# Reading an antibody interface on a PqqD family protein

The surface this antibody covers is a helical face, carrying both charged and hydrophobic side chains, together with a neighbouring strand. It belongs to a PqqD family protein from an Omnitrophica bacterium. Nothing here was assayed: all structures and effects on binding are model predictions.

Target: MISKRMCRNEAIAWNVIEDKAVLLDRAEGRAIILNEVGSYIWRSLDTKMAASEIIALVSQHFNSGNIRIEKDIRFFLDELLRRDLIRMEEG

Starting Fv: VH: QVQLVQSGSEVKKPGASVTVSCKASGYTFSSAIIHWVRQAPGQGLEWIGWIYPGDGETNYGQKFEDRVSMTRETSISTAYMELRSLRSDDTAVYYCLTRNSFFDQLIEYWGQGTLVTVSS VL: DIQMTQSPSTLSASVGDRVTITCRASQTVNNELAWYQQKPGKAPNILIYKASNLGNGVPARFSGGGSGTEFTLTISGLQPDDFATYYCQQTYSDTWTFGQGTKVEIK

Predicted structure:
């Protein structure tokens, strides 16, 4: 059985500047800046989490009641995976 | 570059149906919601609904629920909006759009618009 | 659906003026309010999202304010390029709604 938990790619240097996570993509030589919600998600990955757990945390923290939020978060997580900023763990 | 390219203009008679297409490129089509919005000549913007191409889930505005169908063909990265039982007040420019919501800069991508004219 | 009401419907102004457009929601939308600019024959462009955040490439003369049910768009030092129609939009609920628009005309 394959675990679907995610974690940050430990090779990515990052810091919080003015309450926004700033990620250094050394391969491309660029900073990637996340907004408030994106930064919250990124920082929550101090603990390995499944997408459903991330969605629950974000929805509660930002008091979002719309049904789009789950899909928006899944899109964001897919983009982070595609850019190798986070990784799936298998367990 | 993210790009949304819509089908060409249409002229329809009352009672007919129209389908507008929206071909996406530059991102993972299945991952992002596609919204549809229209604007009648000289009028404001009106949201019609959205489709999530990943699973085909839709959410329609109450005004449109019984006349609209949104679908997609993932293999060609194309979303479709069908409006049935057309009336003259359905004459409008129809837009598809998507947005990227969690990076510092909010970016919205709009199709170029499709004029649908409903006349006798 | 959440009703969005803009005022004024039309305003006349000169280059250099400070203009303010208001948008009222029929119930709270928290900060989930966007402002769009639209010129004839073009798709709308986002100016402001989450009530006060400038969109990409939007000049600093645009600012947004408010929360809950009352919101403003302010243009400080109106430029020729700013004569357009402006729409507010709530994205709080499952169904989006737009204000009816405010046309900013040259005096």
């Amino acid at each position: 059985m394959i675990s679907k938990r995610m974690c940050r790619n430990e090779a990515i240097a990052w810091n919080v500047i003015e309450d926004k996570a700033v990620l250094l993509d050394r391969a491309e030589g660029r900073a990637i800046i996340l907004n408030e919600v994106g930064s919250y998600i990124w920082r929550s990955l101090d603990t390995k989490m499944a997408a459903s757990e991330i969605i629950a945390l974000v929805s509660q923290h930002f008091n979002s009641g719309n049904i789009r939020i789950e899909k928006d978060i899944r899109f964001f997580l897919d983009e982070l995976l595609r850019r190798d900023l986070i990784r799936m763990e298998e367990g | 570059q993210v790009q949304l390219v819509q089908s060409g203009s249409e002229v329809k008679k009352p009672g007919a149906s129209v389908t507008v297409s929206c071909k996406a490129s530059g991102y993972t089509f299945s991952s992002a919601i596609i919204h549809w919005v229209r604007q009648a000549p000289g009028q404001g913007l009106e949201w019609i609904g959205w489709i999530y191409p990943g699973d085909g889930e839709t959410n329609y505005g109450q005004k449109f629920e019984d006349r609209v169908s949104m679908t997609r063909e993932t293999s060609i990265s194309t979303a479709y909006m069908e409006l049935r039982s057309l009336r003259s007040d359905d004459t409008a420019v129809y837009y598809c759009l998507t947005r990227n919501s969690f990076f510092d800069q909010l970016i919205e991508y709009w199709g170029q618009g499709t004029l649908v004219t409903v006349s006798s | 659906d959440i009703q969005m009401t803009q005022s004024p419907s039309t305003l006349s102004a000169s280059v250099g003026d400070r203009v303010t457009i208001t948008c009222r929601a029929s119930q709270t939308v928290n900060n989930e309010l966007a402002w769009y600019q639209q010129k004839p024959g073009k798709a709308p462009n986002i100016l402001i999202y989450k009530a006060s955040n400038l969109g990409n490439g939007v000049p600093a003369r645009f600012s947004g304010g408010g929360s809950g049910t009352e919101f403003t768009l302010t243009i400080s030092g109106l430029q020729p390029d700013d004569f357009a129609t402006y729409y507010c939009q709530q994205t709080y609920s499952d169904t989006w709604t737009f204000g009816q628009g405010t046309k900013v005309e040259i005096k």

Numbering is sequential along each chain, not by an antibody scheme. Binder residues are marked VH or VL, and unmarked residues are the target's. Initially, VH CDR-H3 reaches the strand and the nonpolar patch around Phe76, CDR-H1 lies over Phe75, CDR-H2 meets Lys71, and VL CDR-L3 meets Arg68.

Each candidate adds substitutions to the template, the best design so far, and is compared with it.

## 1. VH N100K

VH N100K gives a predicted loss. VH Asn100, in CDR-H3, only grazes Phe75. The lysine candidate cannot be placed reliably on the target, so its contacts offer no explanation.

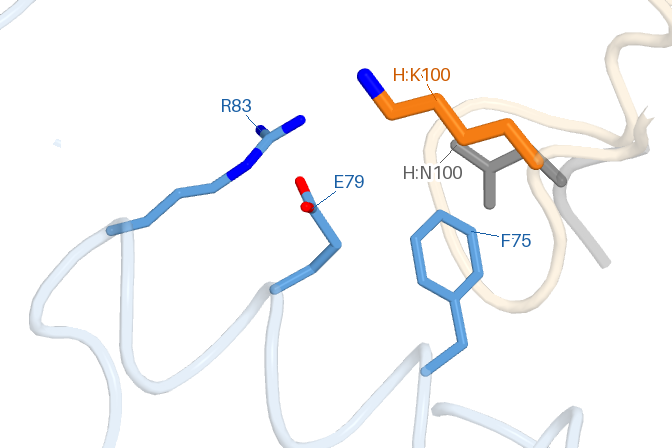
VH N100K near Phe75, Glu79 and Arg83, with the old side chain gray, the new one orange and target residues blue. Here and below, any dashes link polar atoms that lie close in one sampled model; some don't hold up in repeat predictions, and the text doesn't count them.

## 2. VH F102L/VL W96Q

This pair also brings a predicted loss. VH Phe102 packs against Val37, Asp72, Ile73 and Phe76, while VL Trp96 lies against Arg68. Removing both aromatics plausibly costs packing, but the new arrangement is uncertain and neither substitution is isolated.

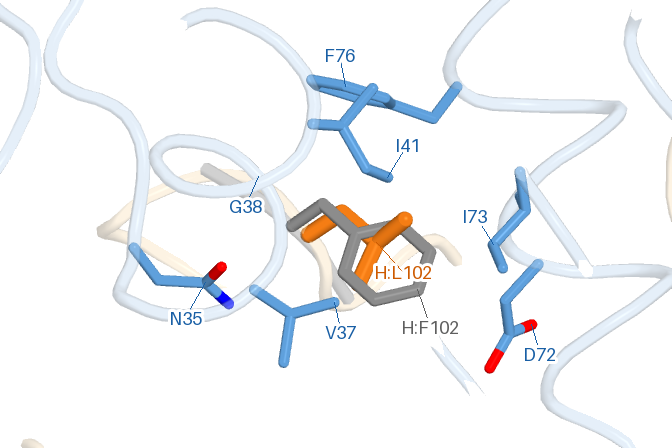
VH F102L with Val37, Ile73 and Phe76.

## 3. VH S31D/F103Y

Predicted binding is about unchanged with VH S31D/F103Y. In CDR-H1, VH Ser31 hydrogen-bonds to Asp78, whereas aspartate puts like charges together. In CDR-H3, VH Tyr103 keeps the phenylalanine's packing on Ile32, Leu34 and Phe76, loses Arg83 and hydrogen-bonds to Glu79. The effects may cancel, and the template stays.

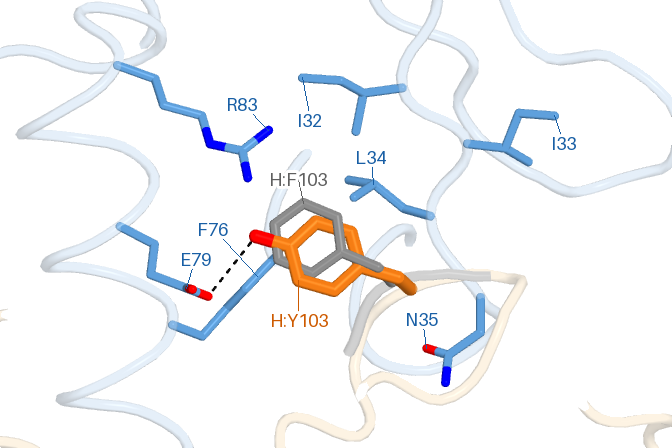
VH F103Y with Ile32, Leu34, Phe76 and Glu79.

## 4. VH H35W/E57Y

A predicted loss follows VH H35W/E57Y. VH His35 lightly brushes Arg68, and VH Glu57 forms a salt bridge with Lys71. Tyrosine cannot supply that charge, and tryptophan may crowd its site, but no dependable model of the complex confirms either cause.

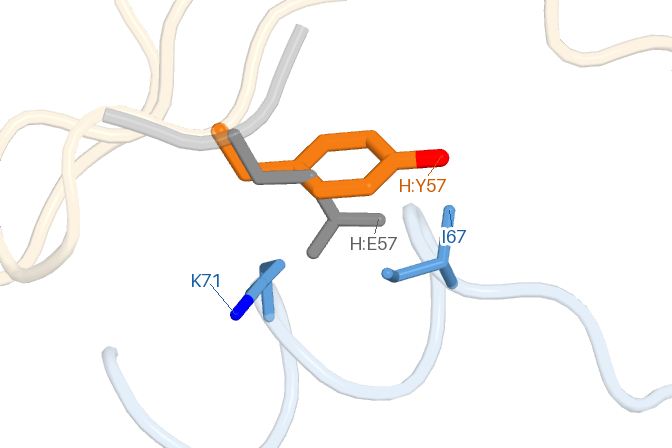
VH E57Y beside Ile67 and Lys71.

## 5. VH R99Y

VH R99Y leaves the prediction essentially level. VH Arg99, in CDR-H3, scarcely reaches Phe75, while tyrosine packs against Asp72 and hydrogen-bonds to it. These contacts alone are not enough to change the template.

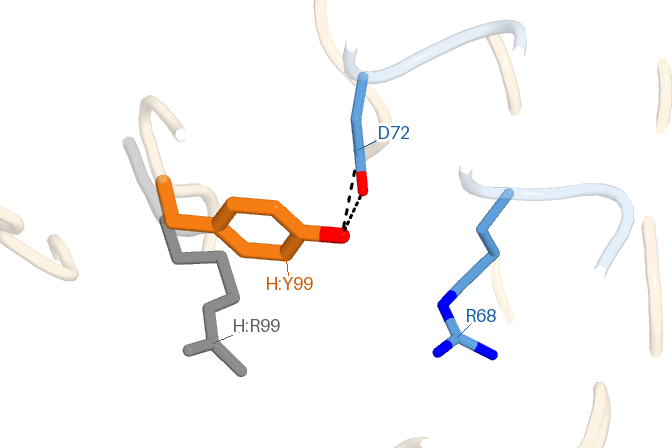
VH R99Y with Arg68 and Asp72.

## 6. VH R99Y/F103Y

Together, the two tyrosines produce a predicted gain. VH Tyr99 again engages Asp72. VH Tyr103 gives up Arg83 but retains the nonpolar packing and the backbone hydrogen bond to Asn35, this time without bonding to Glu79.

Since R99Y alone is neutral, F103Y appears to contribute, either by itself or in combination, although its contacts do not show how. Both substitutions enter the template.

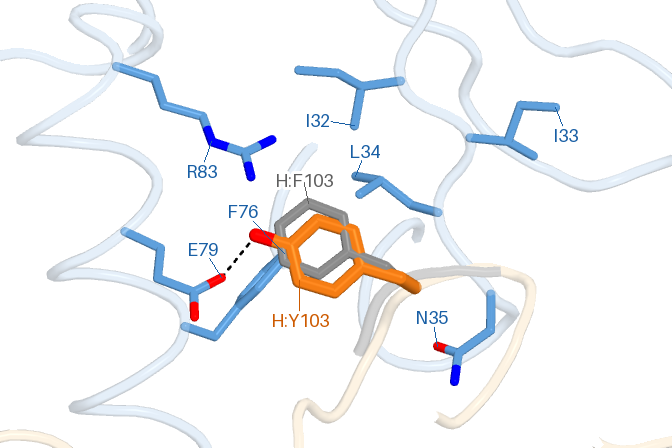
VH F103Y with Ile32, Leu34, Asn35 and Phe76.

## 7. VH N100K

On this template, VH N100K yields a large predicted gain. Like the asparagine, VH Lys100 packs on Phe75, but it also forms a salt bridge with Glu79, despite the positive Arg82 nearby. Lysine suits such a site, with a nonpolar stem for the ring and a charged tip for the acid.

The same substitution brings a predicted loss in candidate 1, so the two tyrosines presumably position the loop to make use of it. Lysine is carried forward.

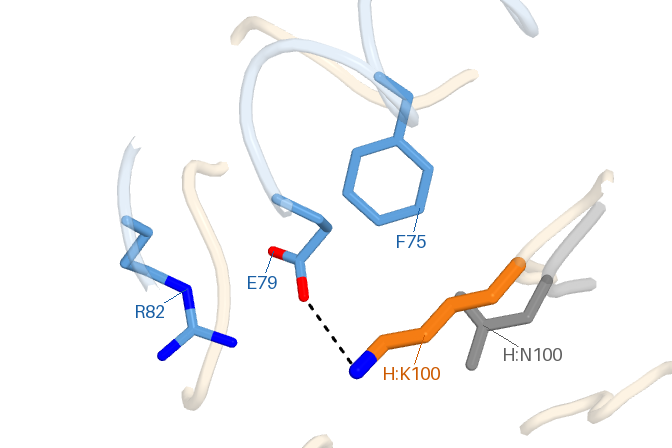
VH N100K with Phe75, Glu79 and Arg82.

## 8. VH S31Y/VL T91D

This combination makes little predicted difference. VH Tyr31 adds Arg74 to the serine's packing on Phe75 and Asp78. VL Asp91 replaces a backbone hydrogen bond to Arg68 with a salt bridge, while VL Trp96 loses its packing on that arginine. The exchange may simply be even, and neither substitution is kept.

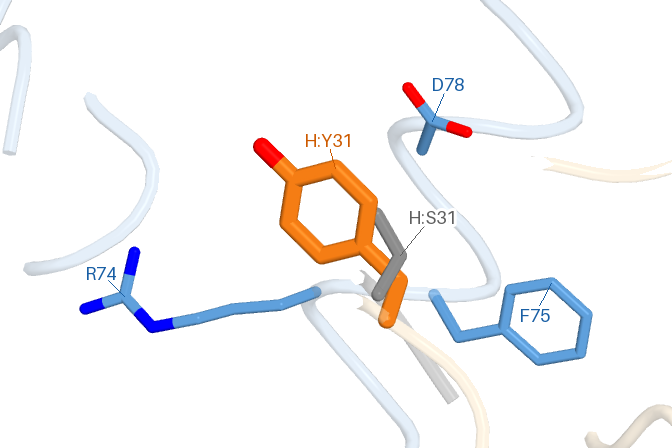
VH S31Y with Arg74, Phe75 and Asp78.

## 9. VH S31Y/VL E32Y

Again, the prediction hardly moves with VH S31Y/VL E32Y. VH Tyr31 reaches Arg74 as before. In CDR-L1, VL Glu32 has no persistent target contact, and tyrosine merely skims Ser64. The template stands.

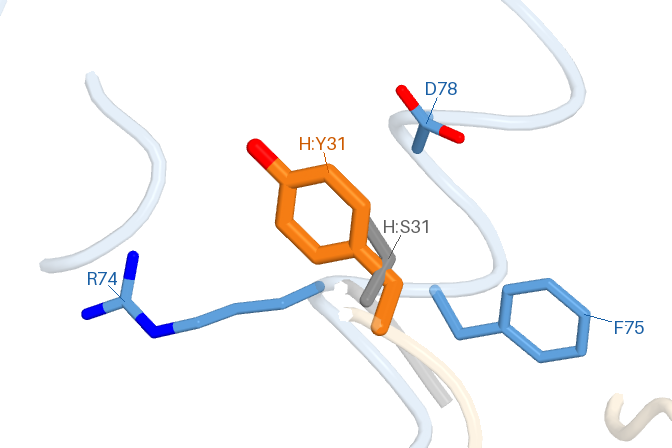
VH S31Y against Arg74, Phe75 and Asp78.

## 10. VH S101P

VH S101P is roughly neutral in the prediction. The serine makes glancing contact with Asp72 and Phe76, whereas proline packs on Asp72 and Phe75. VH Phe102 picks up Ile41, but VH Tyr103 loses its backbone hydrogen bond to Asn35, which may offset the added packing. Serine stays.

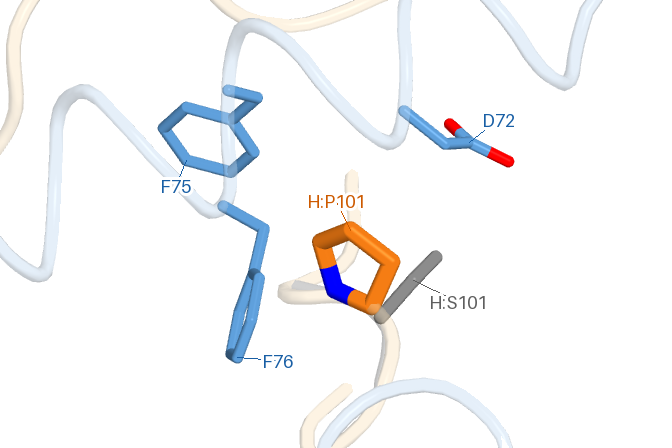
VH S101P with Asp72, Phe75 and Phe76.

## 11. VH Y52Q

A large predicted loss comes from VH Y52Q alone. VH Tyr52 packs against Lys71, and with glutamine the binding geometry becomes uncertain. The ring probably gives the lysine's long side chain a broad support that a flexible amide cannot.

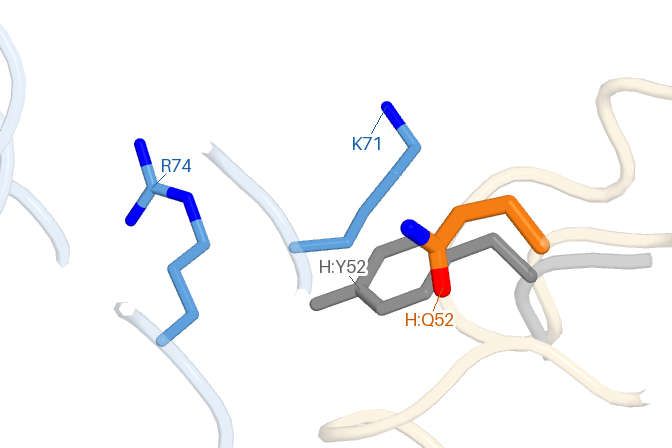
VH Y52Q, laid onto the template's pose, near Lys71 and Arg74.

## 12. VH Y27P/VL D94G

The result for VH Y27P/VL D94G is a predicted loss. VH Tyr27 packs on Phe75, whereas proline meets Arg82. VL Asp94 packs on Ile67 and hydrogen-bonds to its backbone, while glycine is almost out of reach.

VH Thr28 takes up contact with Phe75 and VH Asp55 pairs with Lys71, apparently without compensating. Either substitution could be responsible.

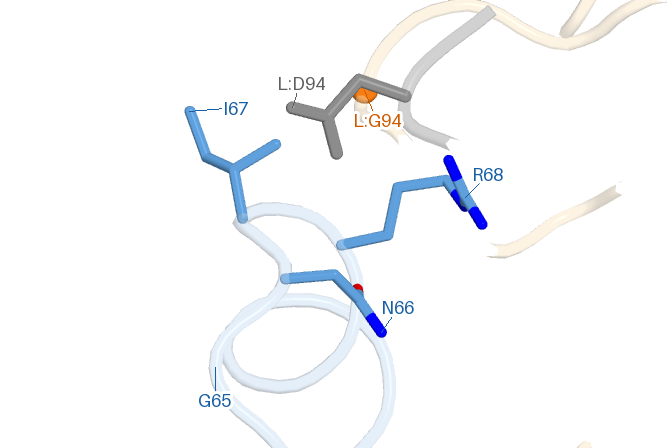
VL D94G beside Asn66, Ile67 and Arg68.

## 13. VH S31Y/I107L

VH S31Y/I107L delivers a predicted gain. VH Tyr31 extends the serine's coverage of Phe75 and Asp78 to Arg74 and now Met1, and VH Ser101 settles against Asp72. Neither isoleucine nor leucine at VH 107 holds a target contact.

S31Y is neutral with its earlier partners, so leucine may help indirectly by adjusting CDR-H3, but the credit cannot be divided. Both join the template.

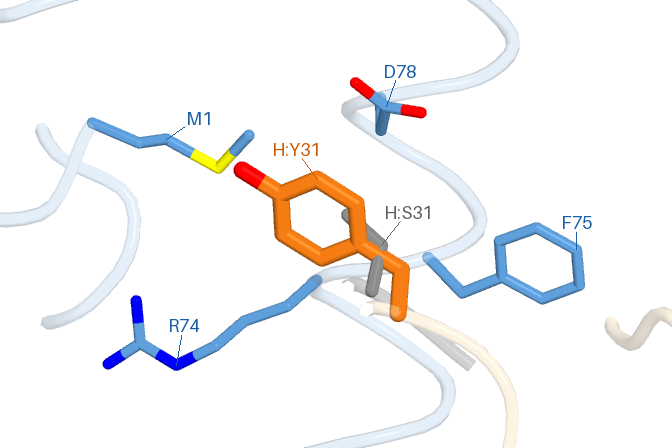
VH S31Y with Met1, Arg74, Phe75 and Asp78.

## 14. VH Y31V/Y103W

This pair incurs a large predicted loss. VH Val31 no longer reaches Met1 or Arg74. VH Trp103 keeps the tyrosine's contacts and adds Glu79, Leu80 and Arg83, but VH Phe102 loses Gly38 and VH Asp104 loses its packing on Lys20. The bigger ring may displace the loop, though valine could also be to blame. A wider footprint at one position does not guarantee a better interface.

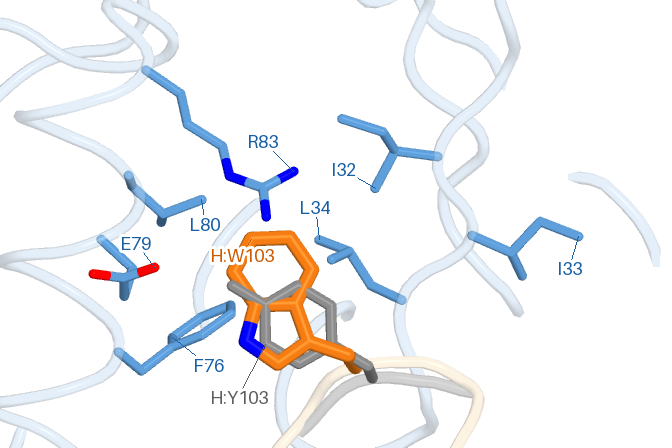
VH Y103W with Leu34, Phe76, Glu79, Leu80 and Arg83.

## 15. VH Y52D/F102M

With VH Y52D/F102M, the predicted loss is large. VH Asp52 still packs on Lys71, touches Phe75 and, like VH Asp55, gains a salt bridge to the lysine. VH Met102 preserves the backbone bond with Asn35 but loses the phenylalanine's contacts with Ile41 and Ile69. CDR-H1 also sheds contacts with Met1, Phe75 and Asp78.

The new charge pairs apparently cannot make up for the missing rings, although the two substitutions are not separated.

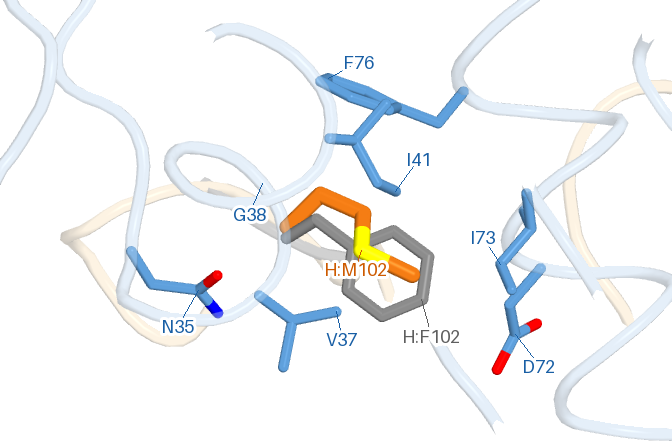
VH F102M with Asn35, Val37, Ile41, Ile73 and Phe76.

## What this target wants

The best design is candidate 13, carrying VH S31Y/R99Y/N100K/F103Y/I107L. It shows a large predicted gain over the start, with a confidently modelled interface.

Final Fv: VH: QVQLVQSGSEVKKPGASVTVSCKASGYTFSYAIIHWVRQAPGQGLEWIGWIYPGDGETNYGQKFEDRVSMTRETSISTAYMELRSLRSDDTAVYYCLTYKSFYDQLLEYWGQGTLVTVSS VL: DIQMTQSPSTLSASVGDRVTITCRASQTVNNELAWYQQKPGKAPNILIYKASNLGNGVPARFSGGGSGTEFTLTISGLQPDDFATYYCQQTYSDTWTFGQGTKVEIK

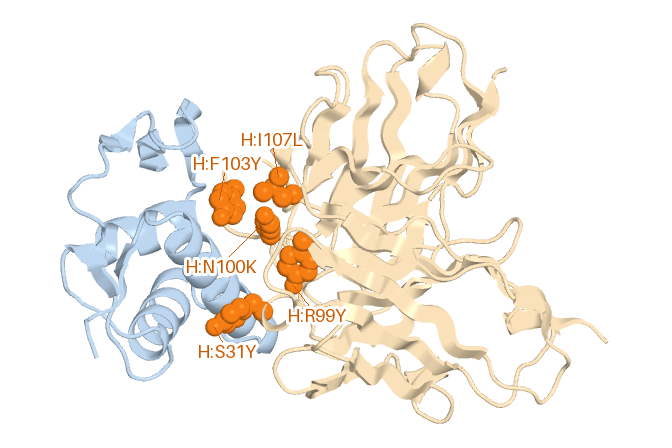
The final complex, with the target pale blue, the binder pale orange and side chains that differ from the start as orange spheres.

The predictions favor an interface centred on CDR-H3. VH Phe102 fills the patch around Val37, Ile73 and Phe76, and VH Tyr103 covers Ile32 and Leu34. Backbone hydrogen bonds tie the loop to Asn35 and Ile33, while VH Asp104 pairs with Lys20. VH Tyr99 meets Asp72, and VH Lys100 pairs with Glu79, helping only once the two tyrosines are present.

Around this core, they favor an aromatic at VH 52 and an acid at VH 57 for Lys71, and VL Trp96 and Asp94 for Arg68. Tyrosine at VH 31, accompanied by leucine at VH 107, suits the surface around Phe75.

The clearest thing to avoid is removing VH Tyr52. Replacing VH Phe102 with a nonaromatic residue, enlarging VH 103 to tryptophan and stripping the VL 94 side chain also accompany predicted losses, though only in paired substitutions. Throughout, the predictions favor added contacts that leave the existing packing and backbone bonds intact.